Scientist: The residue that catches my eye is a phenylalanine on one of the target's helices, ringed by nanobody side chains. The target is a KTSC domain-containing protein from Salisediminibacterium, possibly just one domain of it.

Target sequence: MEQTTIRDGYFDHLKFDDSNKQLHVRFSSGKYFLHYEVNKFDYIGLLSSSQMRRYYEDTILKKYPPEDMKN

Starting nanobody: QVQLQESGGGLVQAGGSLRLSCAASGRTLIDFNMGWFRKAPGKEREFVAAIIRGSDITYYADSVKGRFAFSRDNAKNTVYLQMNSLKPEDTAVYYCVAQDPDGSSGGSLKPKYYWGQGTQVTVSS

Modelled complex:
């Protein structure tokens, strides 16, 4: 499982589970979303985007509806 | 607009090696994340490897880690996938892909993908 710490005021950190194709998103608010069936290349796009929040909201959230983990 | 042309596929015995090439025209590859995907009959297309734009940072599917090596030659506007210790289960059509993560659609940020036509890799036992 890959993990990236962001701490940009919106994201806290991201974890990508390669084996299960799952993206874990922890937000600075403490909110936690789990996305299923995430294409690895879309995740790579997120990591390399010049505007990560906008990319996430426009691509990941729309393409891969999350489960709100309510932690 | 970028056009991608794969080459280097073919028939090889198990345990052998192949080097795939993906030459780009129209735009420089430095602006793109580059990837390889593969599609075997009866299976979903799967991620194989990626190299991050503006760097040499690479990612691999677990099934190919330690056997495949992805590299980029910016001077030739070409990326390579060195495939070693090939197994029959590596048999597939391999596709090169270029991703512009900052592409847009209707005022939103959506990645733009450019795909090659594919090259067949067949690994015999």
């Amino acid at each position: 499982m890959e993990q990236t710490t962001i701490r940009d005021g919106y994201f806290d950190h991201l974890k990508f589970d390669d084996s299960n194709k799952q993206l874990h998103v922890r937000f600075s608010s403490g909110k936690y979303f789990l996305h299923y069936e995430v294409n690895k290349f879309d995740y790579i796009g997120l990591l390399s985007s010049s505007q990560m929040r906008r990319y996430y909201e426009d691509t990941i959230l729309k393409k891969y509806p999350p489960e709100d983990m309510k932690n | 607009q970028v056009q991608l042309q794969e080459s280097g596929g073919g028939l090889v015995q198990a345990g052998g090696s192949l080097r795939l090439s993906c030459a780009a025209s129209g735009r420089t590859l430095i602006d793109f994340n580059m990837g390889w995907f593969r599609k075997a009959p009866g299976k979903e297309r799967e991620f194989v490897a990626a190299i991050i734009r503006g760097s040499d940072i690479t990612y691999y599917a677990d099934s190919v880690k330690g056997r495949f090596a992805f590299s980029r030659d910016n001077a030739k506007n070409t990326v390579y996938l060195q495939m070693n210790s090939l197994k029959p289960e590596d048999t597939a059509v391999y596709y090169c892909v270029a991703q512009d993560p900052d592409g847009s659609s209707g005022g939103s940020l959506k990645p733009k993908y450019y795909w090659g036509q594919g090259t067949q890799v067949t690994v015999s036992s």

Colleague: That is the target's F41, numbering each chain sequentially rather than by an antibody scheme. Every structure and outcome here is a computed prediction, with nothing measured at the bench. The binder's N33, F37, A50, V97, Q99 and Y113 surround F41, while CDR3 stretches across the target's S50, R54, Y55, D58 and T59. Each variant is compared with the incumbent, the best design so far.

Scientist: Give me a call on the binder mutation G35A in CDR1: keep, cut, or indifferent?

Colleague: Indifferent; predicted binding is flat. Glycine only grazes the target's F41, and alanine's methyl rests against it without evident benefit. The starting design stays.

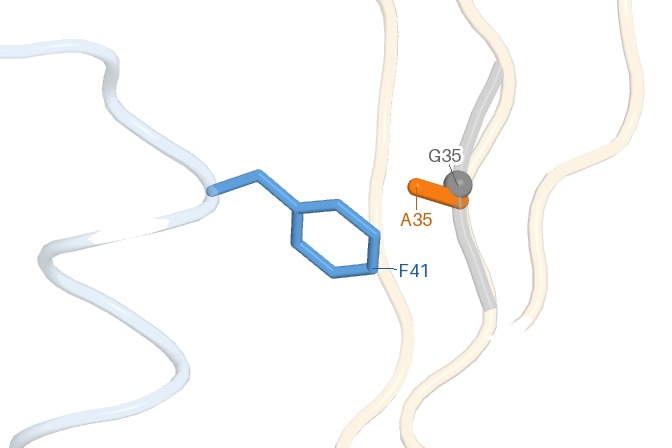
G35A beside the target's F41, with the old side chain gray, the new one orange and target residues blue. Dashes in these pictures mark polar contacts in a single prediction; a bond that most other predictions lack is treated as absent in the text.

Scientist: Are Y59D in CDR2 plus P111Q and Y113K in CDR3 deleterious to binding?

Colleague: No, together they are predicted to be neutral. D59 trades tyrosine's packing on the target's E2 and I44 for a salt bridge with K40, and K113 turns a hydrogen bond with the target's D42 into another. But each sits near a like charge, the target's D18 and K63 respectively. Q111 keeps the target's Y55 but loses T59, and nearby CDR3 contacts loosen. Gains and losses may cancel; none of these mutations is kept.

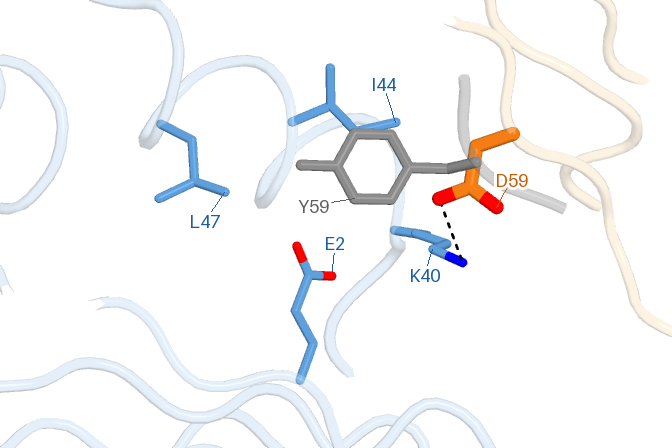
Y59D with the target's E2, K40, I44 and L47.

Scientist: Is S108T in CDR3 likely to be harmful?

Colleague: No, likely neutral in the prediction. Both side chains lie against the target's D58, and the extra methyl finds no new partner. Serine stays.

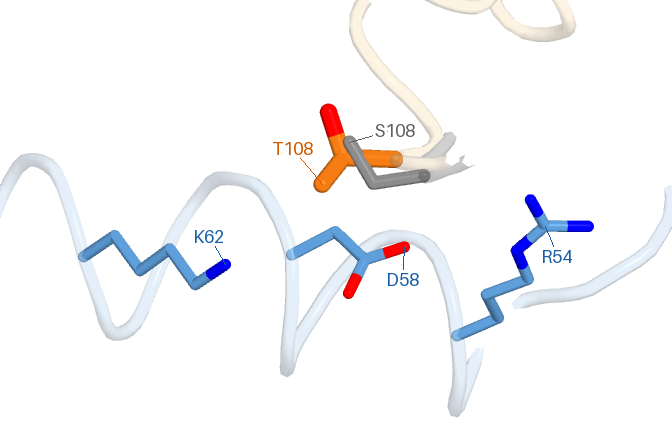
S108T with the target's R54, D58 and K62.

Scientist: Does G35V improve complementarity with the target?

Colleague: No, predicted binding worsens, and the complex has no reliable placement. I infer that the space beside the target's F41 accepts alanine's methyl but not a branched side chain.

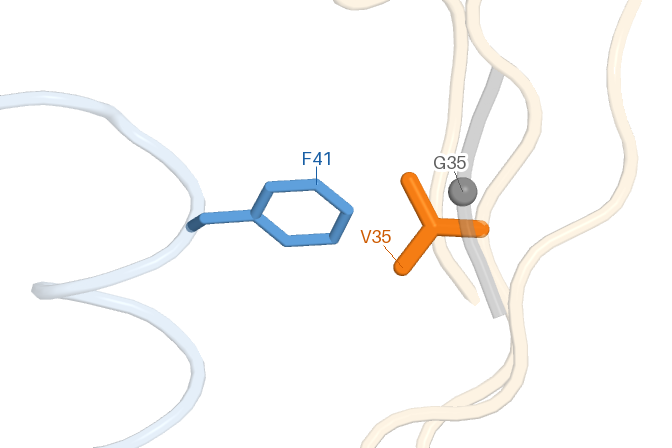
G35V beside the target's F41.

Scientist: Your call on P111I: keep, cut, or indifferent?

Colleague: Indifferent; modelled binding is level. Isoleucine retains proline's contact with the target's Y55 but not T59. The binder's S108 leaves the target's D58, while its P101 picks up S49. Proline seems replaceable, but the incumbent stands.

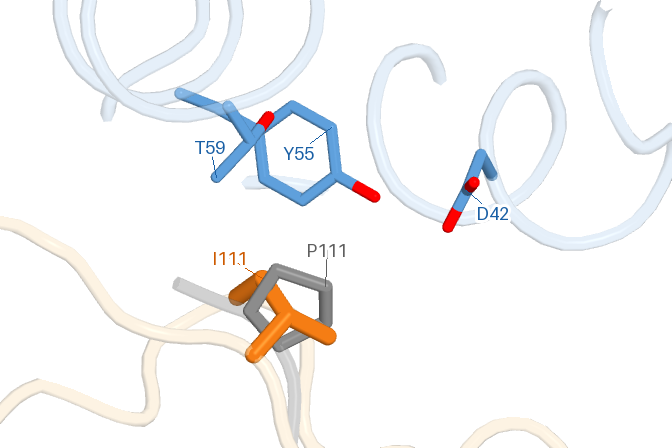
P111I with the target's D42, Y55 and T59.

Scientist: Are M34I in CDR1, G54R in CDR2 and S108Y in CDR3 deleterious together?

Colleague: No, they are predicted to be advantageous, and this variant becomes the incumbent. Position 34 still just brushes the target's F41, and the binder's position 54 has no lasting partner before or after. Y108 keeps the target's D58 and reaches K62, whose long aliphatic stem suits an aromatic ring. The binder's Y59 also gains a hydrogen bond to E2, and its L109 gains packing on D58 while losing Q51. Tyrosine is a tempting explanation, but no variant isolates it.

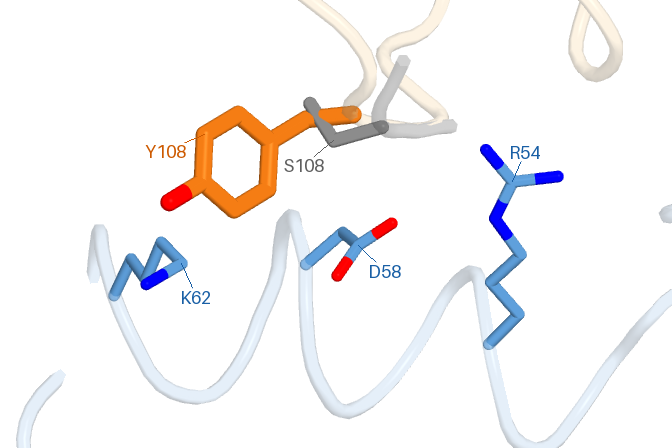
S108Y with the target's R54, D58 and K62.

Scientist: Is N33W in CDR1 likely to be harmful?

Colleague: Yes, the predicted harm is large. Asparagine sits against the target's F41 and I44 and hydrogen-bonds to S48. Tryptophan touches all of those plus G45, but loses the hydrogen bond. The binder's A50 also comes off F41, and its I52 shifts from I44 to S48. The bulky ring probably disturbs the central fit.

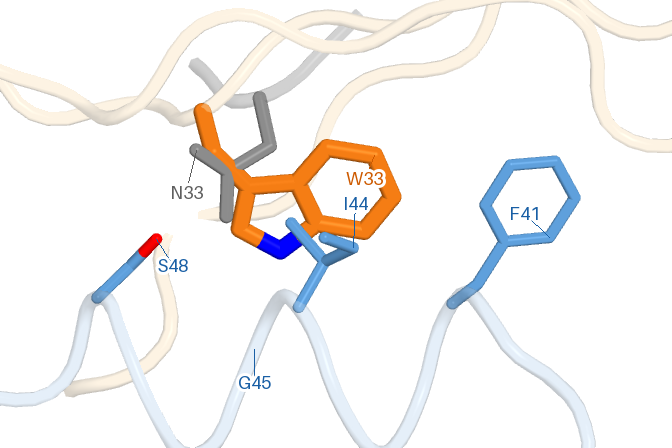
N33W with the target's F41, I44, G45 and S48.

Scientist: Does P101Y in CDR3 improve complementarity?

Colleague: No, computed binding worsens. Proline nestles against the target's G45, where the missing side chain allows a close approach; tyrosine lies on S49 instead. The binder's R53 and D102 lose hydrogen bonds to the backbone of S48 and S50, and its N33 loses I44. A compact ring seems to seat the loop better.

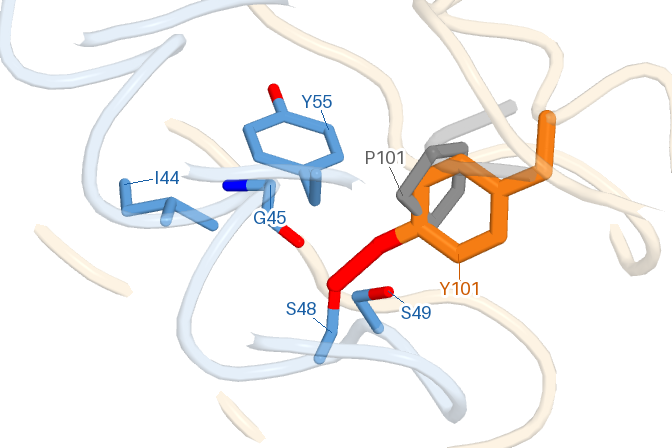
P101Y with the target's I44, G45, S48, S49 and Y55.

Scientist: Keep, cut, or indifferent on A50I in CDR2 with D102S and L109R in CDR3?

Colleague: Cut; predicted binding falls sharply, with no trustworthy pose. In the incumbent, A50 touches the target's F41, D102 hydrogen-bonds to S50, and L109 lies on R54, Y55 and D58. Isoleucine might crowd F41, or arginine might be repelled by the target's R54, but the blame cannot be assigned.

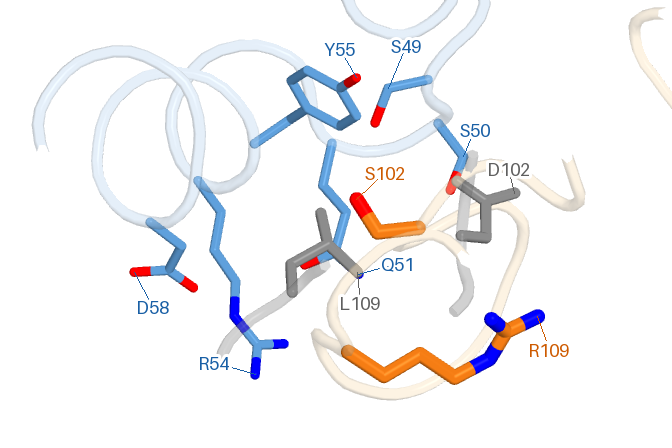
L109R and D102S, laid onto the earlier design's pose, with the target's S49, S50, Q51, R54, Y55 and D58.

Scientist: Is D102T deleterious?

Colleague: No, it is modelled as neutral. Threonine gives up aspartate's hydrogen bonds to the target's S50 and finds no stable partner. The binder's R53 loses its bond to S48 and its P101 leaves G45, while its L109 regains Q51. The contacts don't explain why this costs so little. Aspartate stays.

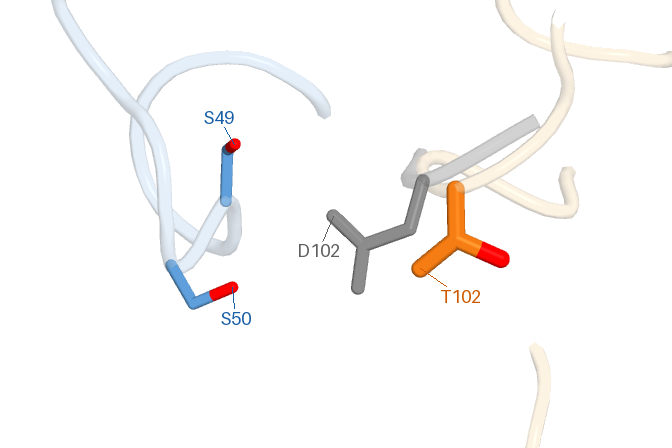
D102T with the target's S49 and S50.

Scientist: Is D102W likely to be harmful?

Colleague: Yes, predicted binding drops. Tryptophan replaces the hydrogen bonds with packing on the target's S50 and Q51. The binder's R53 and P101 suffer the same losses as with threonine, and its Y59 loses the bond to E2 while gaining L47. Since threonine is tolerated, I suspect bulk against this polar loop matters more than the missing aspartate.

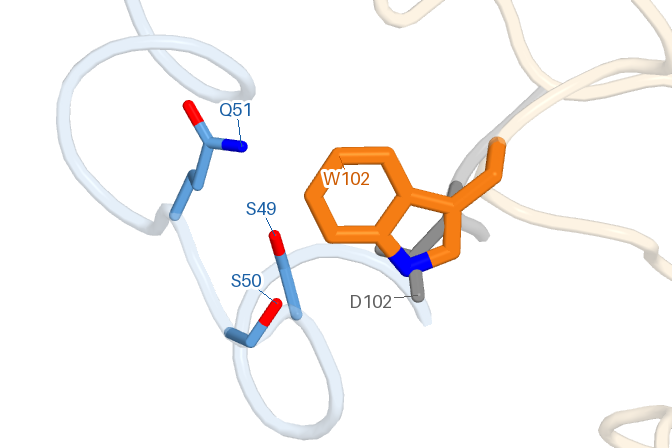
D102W with the target's S49, S50 and Q51.

Scientist: Does G35T improve complementarity?

Colleague: No, predicted binding is far worse, and no dependable pose emerges. Threonine branches like valine and may also bury a hydroxyl beside the target's F41, where glycine leaves room.

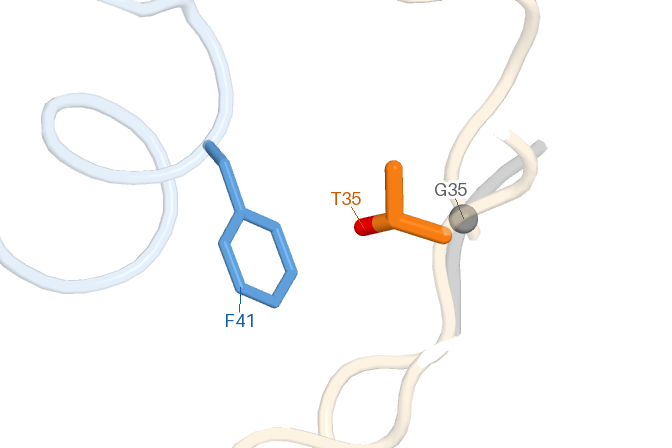
G35T beside the target's F41.

Scientist: What is your call on G35L, D102Y and Y113R together?

Colleague: Cut; modelled binding is much worse, without a credible complex. Leucine adds bulk near the target's F41, tyrosine replaces the aspartate bonded to S50, and arginine replaces a ring that touches F41 and hydrogen-bonds to D42. Earlier variants make the first two suspect, but this one cannot separate them.

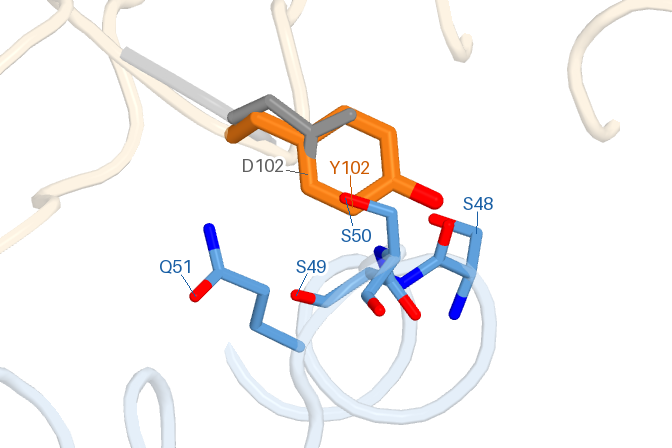
D102Y, laid onto the earlier design's pose, with the target's S48, S49, S50 and Q51.

Scientist: Is G103S in CDR3 deleterious?

Colleague: No, it is predicted to be advantageous and joins the incumbent. Neither residue holds a contact with the target, but the binder's P101 now packs against S49, and its D102 against S49 and S50. Serine is less flexible than glycine, so it may steady the loop for its neighbours.

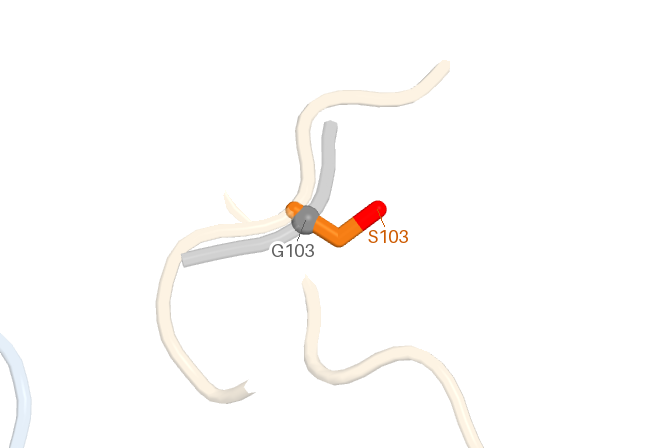
G103S, with no target residue close enough to be drawn.

Scientist: Is G107P in CDR3 likely to be harmful?

Colleague: Yes, likely harmful by the prediction. The backbone hydrogen bond to the target's R54 survives, so contacts don't account for it. Perhaps the loop needs a backbone shape that proline disfavors. Glycine stays.

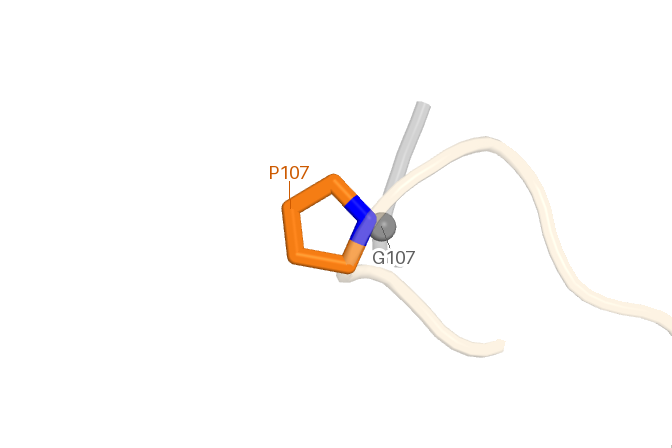
G107P, with no target residue close enough to be drawn.

Scientist: Does S104Y in CDR3 improve complementarity?

Colleague: Yes, predicted binding improves, and the mutation is kept. Serine hardly reaches the target's R54, whereas tyrosine lies against it and hydrogen-bonds to Q51. An aromatic ring with a polar tip plausibly suits an arginine next to a glutamine.

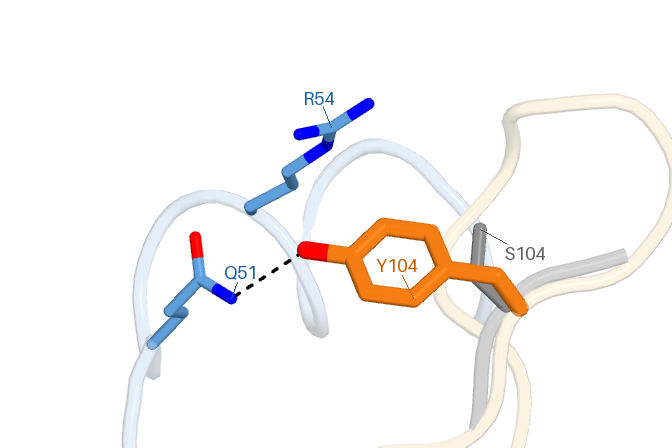
S104Y with the target's Q51 and R54.

Scientist: Which design is best overall?

Colleague: That last variant, carrying M34I, G54R, G103S, S104Y and S108Y. It is predicted to bind far better than the start, with a confidently modelled interface.

Final nanobody: QVQLQESGGGLVQAGGSLRLSCAASGRTLIDFNIGWFRKAPGKEREFVAAIIRRSDITYYADSVKGRFAFSRDNAKNTVYLQMNSLKPEDTAVYYCVAQDPDSYSGGYLKPKYYWGQGTQVTVSS

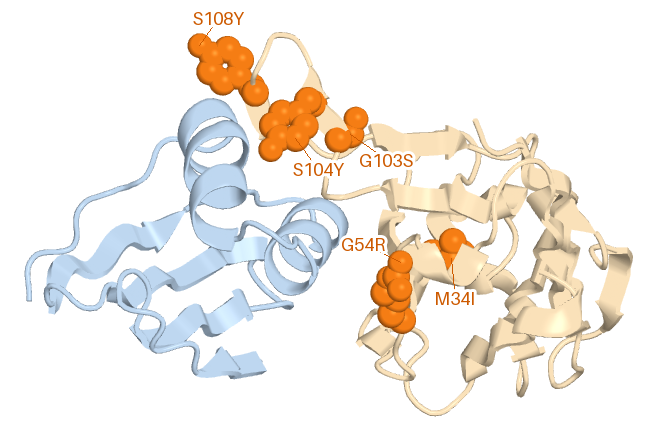
The whole final complex, with the target pale blue, the binder pale orange and side chains that differ from the start as orange spheres.

Scientist: So what does this target want from a binder?

Colleague: The predictions favor a snug, largely hydrophobic pocket around the target's F41 and I44, built from the binder's F37, F47, A50, I52, Y59, V97, Q99 and Y113. They favor glycine or alanine at binder position 35, compact hydrogen-bonding asparagine at 33, and proline at 101 against the target's G45.

Along CDR3, they favor a small polar residue at 102, serine at 103 and glycine at 107. The binder's L109 and P111 cover the target's Y55, with L109's backbone bonded to D58 and T59. Tyrosine suits 104, facing the target's Q51 and R54, and perhaps 108, facing D58 and K62, though that evidence comes from a combined variant.

They disfavor branching at binder position 35, large aromatics at 33, 101 and 102, and proline at 107, and they show no net gain from the variant that places salt bridges beside like charges.